The starting design was a 125-residue nanobody aimed at a plasmid stabilization protein from the Parcubacteria group, or possibly one domain of it. In the model, it had no settled place on the target. Every structure and binding effect described here is a computational prediction, not a measurement.

Target sequence: MTRIFFRPKALAGLGVAPRKYQLIINEAIRILEQGLFPPHTKKLEDSMDGYRTRVGRWRILFTLKSGEIEVVDIFLKKGKSDYKRRY

Starting nanobody: QVQLQESGGGLVQAGGSLRLSCAASGGTSSIDAVGWFRQAPGKEREFVAASLASGAFTYYADSVRGRFTISRDNAKNTVYLEMNSLKPEDTAVYYCAARAKGDEIVVDGPDYDFWGQGTQVTVSS

Modelled complex:
Amino acid sequence: MTRIFFRPKALAGLGVAPRKYQLIINEAIRILEQGLFPPHTKKLEDSMDGYRTRVGRWRILFTLKSGEIEVVDIFLKKGKSDYKRRY
Amino acid sequence: QVQLQESGGGLVQAGGSLRLSCAASGGTSSIDAVGWFRQAPGKEREFVAASLASGAFTYYADSVRGRFTISRDNAKNTVYLEMNSLKPEDTAVYYCAARAKGDEIVVDGPDYDFWGQGTQVTVSS
């Protein structure tokens, strides 16, 4: 069974997202739990086991290892983003 | 300190519906997750549903997905579990649980900080 962890900043980011994006992000996390990648997911080369999923201008940063999903950050991309600093 | 009070349990026929309430008081601004758990006689307590980030994230055990809905009224500091299409297998004591802000959370894990006393739900066949 896949465990899902949320870091506090990921919860804060999700909480300020518009409701329609909250619903889409919820579904993306459910897809991850099923062992699949949501659309628009890329592995980040500068992060150990780090991934990024894009939903419109929103980004879900997570790690995936050993049956665990850690949701690191959820944020609105406002320009250049340094994903490494967010981990 | 946070206190949780469940209500809304009772006896219902199979196929029926109930709505459970979890009223929170005392320091509730520090709460970032509320979950529902249940325990049937002779069984271990199991996860039912969770509401995180003031309802922005909801998650359900597979056994209740599509039949149960978790929601909240932030003005009343109350979380609800709407239970539809109830089955005899849903018979249990239902517990509300809450988690303080600041720590990473396992959505369906045992690391909730505050627990209510429970409310009995009995579904007759």

Residues are numbered sequentially along each chain, not by an antibody scheme. Each mutant was built from and compared with the parent sequence, the best design up to that point.

## Mutant 1: D32T+V107T

With D32T+V107T, the predicted association with the target seemed to deteriorate. Threonine replaced an acid in CDR1 and a hydrophobic valine in CDR3. Neither parent nor mutant docked convincingly, so no contacts explained the decline.

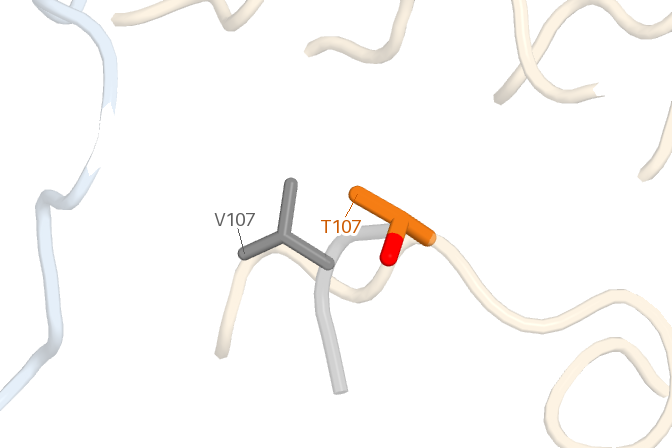
V107T with the old binder laid onto the new pose, old side chain gray and new one orange; target residues, blue in these close-ups, are too distant to be drawn. Dashes in these pictures mark polar contacts in a single prediction; a bond that most other predictions lack is treated as absent in the text.

## Mutant 2: G55N+F57K

Predicted binding after G55N+F57K was weaker. CDR2 traded a flexible glycine for an amide and an aromatic ring for a positive charge. The placement remained uncertain, leaving the cause open.

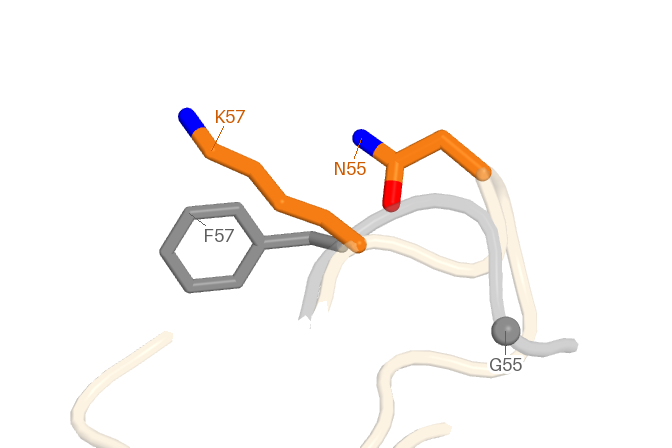
G55N and F57K with the old binder laid onto the new pose, and no target residue near enough to draw.

## Mutant 3: D32E+V107T

D32E+V107T was flagged for a possible loss of predicted affinity. This time CDR1 kept its negative charge, on a longer side chain. V107T, shared with the first mutant, was a suspect, but it was never tested alone and there was still no reliable pose.

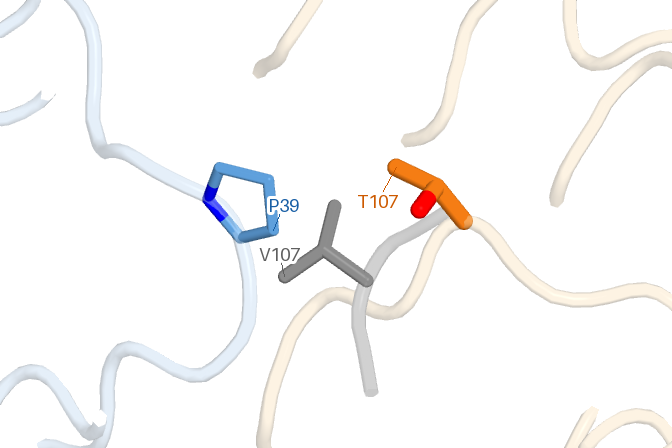
V107T with the old binder laid onto the new pose, near target Pro39.

## Mutant 4: E104R+I105V+D108T

For the E104R+I105V+D108T variant, predicted affinity improved greatly, and this became the parent sequence. The nanobody now had a defined pose, with CDR3 lying along the target's N-terminal strand.

Binder Arg104 packed against target Phe5 and formed salt bridges with target Glu68 and Glu70, acids that would probably have repelled the old glutamate. Binder Val105 hydrogen-bonded backbone to backbone with target Phe6 and touched Leu11. Binder Thr108 rested on target Met1, hydrogen-bonded to the backbone of Thr2 and Ile4, and paired its own main chain with Ile4.

The arrangement resembled a β-sheet extended across the interface, which would suit valine and threonine, both good strand formers. Since the mutations arrived together, none could take sole credit.

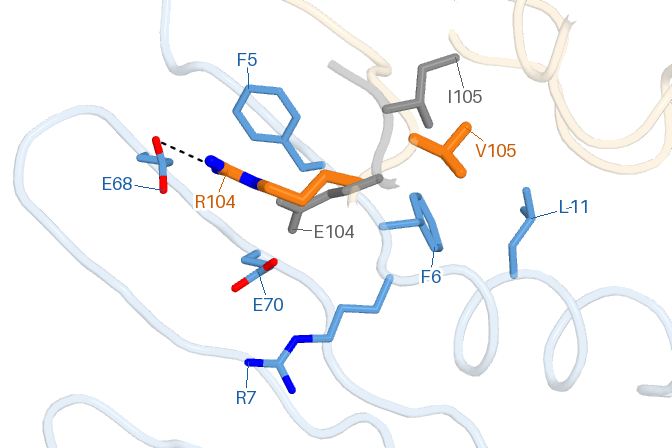
E104R and I105V with target Phe5, Phe6, Arg7, Leu11, Glu68 and Glu70.

## Mutant 5: A56M+V106I

With A56M+V106I, the modelled association seemed to deteriorate sharply. In CDR2, Ala56 had only grazed target Arg19 and Gln22, whereas methionine packed against Gly15. In CDR3, Ile106 lay on target Phe5 as valine had, but binder Asp111 lost its contact with that ring. Either larger side chain may have nudged the loops out of place.

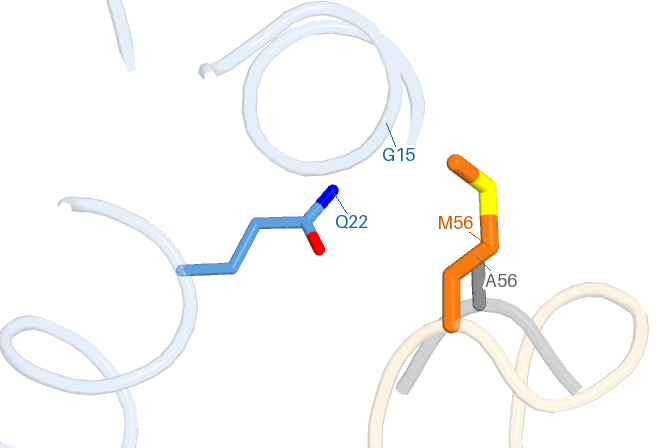
A56M with target Gly15 and Gln22.

## Mutant 6: V107N

Predicted binding after V107N was much weaker. Binder Val107 had paired its backbone with target Ile4 while packing against Ile4 and Phe6. With asparagine, the nanobody no longer docked reliably. A polar amide is a poor partner for those hydrophobic side chains and is less inclined to form a strand, so this single change probably undermined both roles.

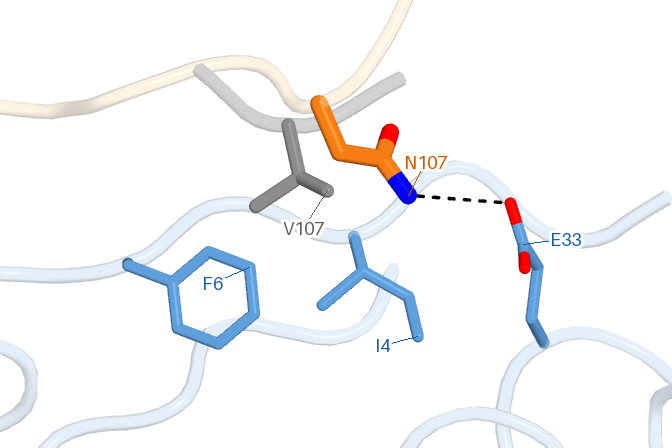
V107N with target Ile4, Phe6 and Glu33.

## Mutant 7: A56M+V106M+D111F

A56M+V106M+D111F was flagged for a possible large drop in predicted affinity. In the parent, binder Val106 and Asp111 both lay against target Phe5, while Ala56 skimmed Arg19 and Gln22. Larger hydrophobic residues might seem good company for a phenylalanine, yet the defined pose disappeared. Crowding was plausible, though it could not be pinned on any one mutation.

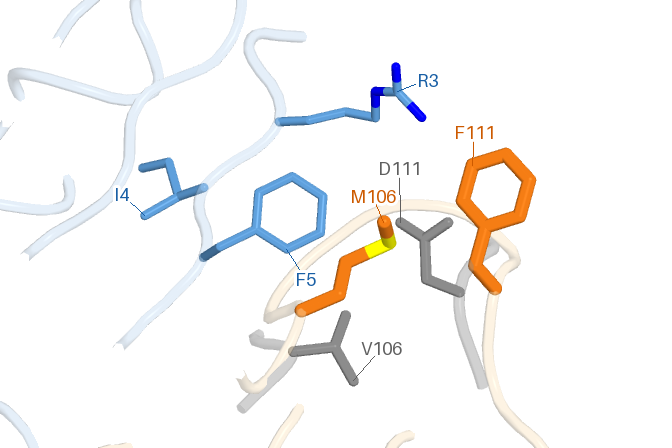
V106M and D111F with target Arg3, Ile4 and Phe5.

## Mutant 8: A56S+V106P

For the A56S+V106P variant, predicted affinity improved, making it the new parent sequence. Binder Ser56 brushed target Leu11, Leu14, Gly15 and Gln22, a small shift from alanine's light contacts with Arg19 and Gln22. Binder Pro106 kept valine's packing on target Phe5.

The contacts alone did not explain the gain. Proline may have stiffened CDR3 in a useful shape, or serine may have fitted well beside the target's helices.

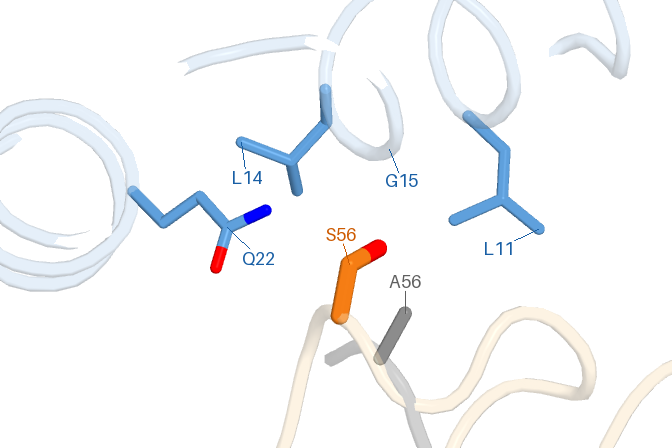
A56S with target Leu11, Leu14, Gly15 and Gln22.

## Mutant 9: F57Y+T108D+D111N

With F57Y+T108D+D111N, the computed association seemed to deteriorate badly. Binder Tyr57 packed where phenylalanine had, on target Phe6, Leu14, Asn26 and Ile29. However, Thr108 had packed on target Ile4 and hydrogen-bonded to the backbone of Thr2 and Ile4, while Asp108 sat near Glu33, a like charge. Binder Asn111 held no lasting contact, giving up aspartate's salt bridge to target Arg3 and its packing on Phe5.

Binder Tyr59 also left target Ile4, Ile29 and Arg30. New contacts from binder Ala53 to target Leu11 and binder Ser56 to target Asn26 evidently did not compensate. The poorer charge matching was a likely contributor.

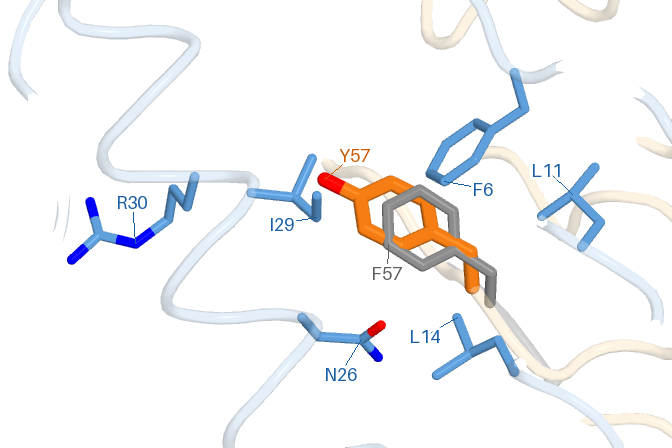
F57Y with target Phe6, Leu11, Leu14, Asn26, Ile29 and Arg30.

## Mutant 10: F57Y+T58L+T108S

Predicted binding after F57Y+T58L+T108S was weaker. Binder Tyr57 again preserved the ring's packing, and Leu58 kept threonine's backbone hydrogen bond to target Asn26. Binder Ser108, though, only grazed target Arg3 and Glu33, losing threonine's hold on Thr2 and Ile4.

As before, binder Ala53 reached target Leu11, while Tyr59 let go of Ile4, Ile29 and Arg30. Serine retains the hydroxyl but lacks threonine's methyl group, so branching may matter here, although the CDR2 mutations could also have contributed.

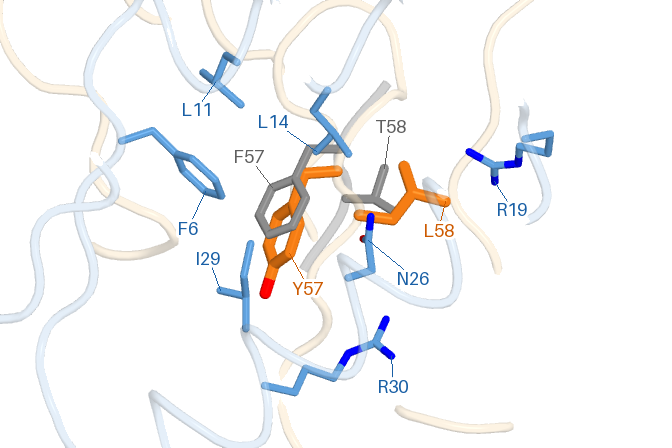
F57Y and T58L with target Phe6, Leu11, Leu14, Arg19, Asn26, Ile29 and Arg30.

## Mutant 11: F57L

F57L was flagged for a possible steep loss of predicted affinity. Binder Phe57 had spanned target Phe6 on the strand and Leu14, Asn26 and Ile29 on the helices. With leucine, no dependable pose remained. Hydrophobicity alone was apparently insufficient: this patch seemed to need the reach and flat face of an aromatic ring.

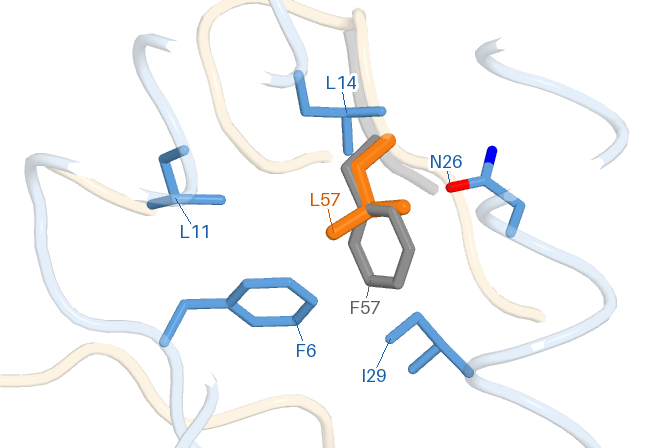
F57L with target Phe6, Leu11, Leu14, Asn26 and Ile29.

## Mutant 12: T108G

For the T108G variant, predicted affinity declined. Glycine kept none of threonine's steady contacts with target Thr2 and Ile4. Binder Tyr59 lost target Ile4 and Ile29, while binder Ala53 gained Leu11.

This single mutation showed that Thr108 contributed in the model. It also reproduced much of the CDR2 shift seen in the ninth and tenth mutants, suggesting that position 108 influenced how both loops sat.

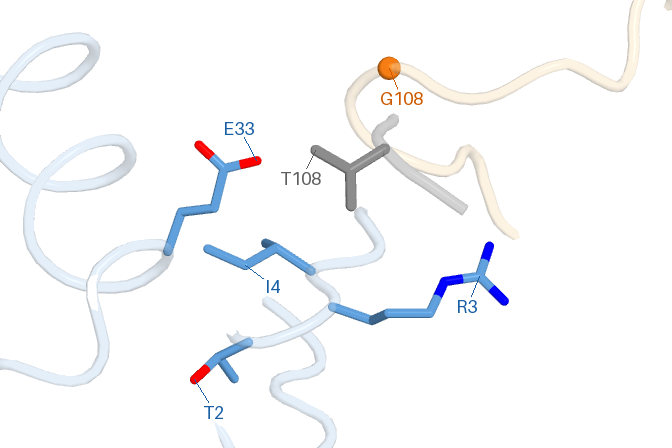
T108G with target Thr2, Arg3, Ile4 and Glu33.

## Mutant 13: G102V+T108V

With G102V+T108V, the predicted association seemed to deteriorate markedly. In CDR3, Val102 made only glancing contact with target Pro8, as glycine had. Binder Val108 paired its backbone with target Ile4 and packed on Ile4 and Glu33, but had no hydroxyl for side-chain hydrogen bonds. Binder Tyr59 lost Ile4 too.

The missing hydroxyl may have mattered, or the loop may have needed glycine's flexibility at 102. This pair could not separate the two explanations.

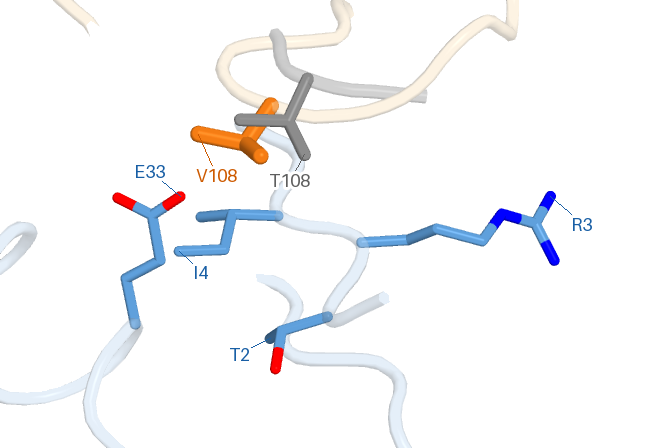
T108V with target Thr2, Arg3, Ile4 and Glu33.

## Mutant 14: S56D+P106T+G109T

Predicted binding after S56D+P106T+G109T was far weaker, and the nanobody lost its settled position. Binder Ser56 had lain near target Leu11, Leu14, Gly15 and Gln22, a largely uncharged setting for an aspartate. Binder Pro106 had packed on target Phe5, and Gly109 had skirted Met1 and Arg3. Added charge, lost rigidity or extra bulk could each have been responsible.

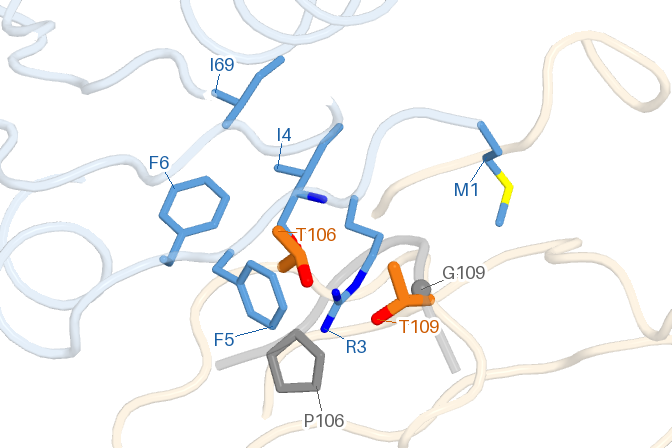
P106T and G109T with the variant laid onto the earlier design's pose, beside target Met1, Arg3, Ile4, Phe5, Phe6 and Ile69.

## Mutant 15: L52F

L52F was flagged for a possible gain in predicted affinity and became the parent sequence. In CDR2, Phe52 packed on target Phe6 and Leu11, just as leucine had, but its broader ring probably covered them more fully.

The surrounding contacts adjusted. Binder Asp32 reached target Leu11, the backbone of binder Ser56 hydrogen-bonded to Gln22, and binder Tyr59 packed on Asn26. In exchange, binder Phe57 lost packing on target Ile29, and Tyr59 on Ile4 and Glu33.

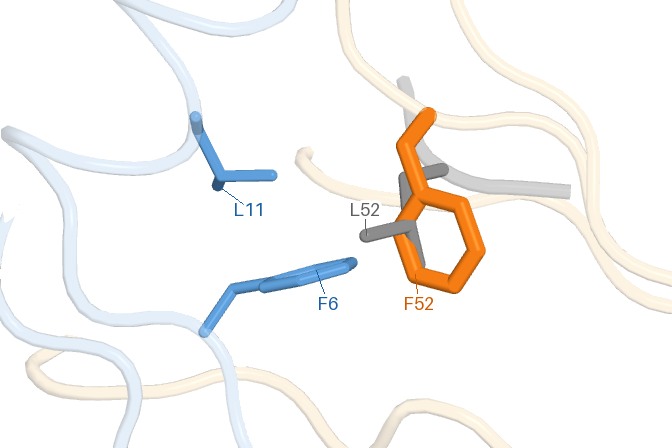
L52F with target Phe6 and Leu11.

## Mutant 16: P106I

For the P106I variant, predicted affinity declined steeply. Binder Pro106 had rested on target Phe5, and with isoleucine the pose became unreliable. Valine and proline had both been accommodated here, whereas every mutant carrying isoleucine, methionine or threonine fared badly. That pattern suggested a preference for a compact, nonpolar residue.

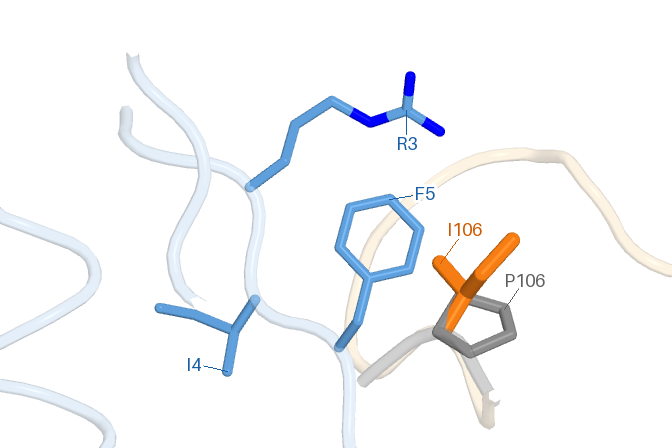
P106I with target Arg3, Ile4 and Phe5.

## What this target wants

The best design was mutant 15, carrying L52F+A56S+E104R+I105V+V106P+D108T. It had a confidently modelled interface and far better predicted binding than the starting design.

Final nanobody: QVQLQESGGGLVQAGGSLRLSCAASGGTSSIDAVGWFRQAPGKEREFVAASFASGSFTYYADSVRGRFTISRDNAKNTVYLEMNSLKPEDTAVYYCAARAKGDRVPVTGPDYDFWGQGTQVTVSS

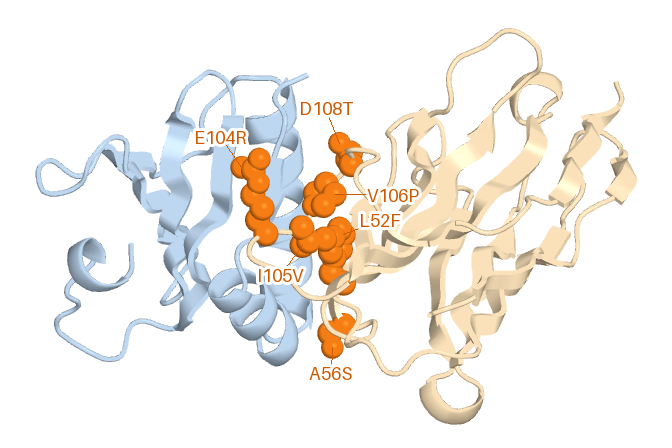
The whole final complex, with the target pale blue, the binder pale orange and side chains that differ from the start as orange spheres.

The predictions favored a CDR3 running along target Ile4, Phe5 and Phe6, with binder Val105 and Val107 supplying backbone hydrogen bonds and hydrophobic packing. Around them, the preferred residues were a positively charged Arg104 facing target Glu68 and Glu70, a compact Pro106 against Phe5, and a branched, hydroxyl-bearing Thr108, which in the final model hydrogen-bonded to target Glu33.

In CDR2, the predictions favored aromatic rings at 52 and 57, covering target Phe6, Leu11 and Leu14, with a small, neutral residue at 56. Binder Thr58 and Tyr59 lined the helix bearing target Asn26, Ile29, Arg30 and Glu33. Framework Asp62 formed a salt bridge with target Arg30, and framework Arg65 hydrogen-bonded to Asn26 despite lying near Arg30's like charge. Positions 59, 62 and 65 were never varied.

The clearest substitutions to avoid, each tested alone, were leucine at 57, isoleucine at 106, asparagine at 107 and glycine at 108. Less directly, the predictions argued against bulk or charge at 56, replacing Asp111, and acids at 104 or 108, where the target presented glutamates of its own.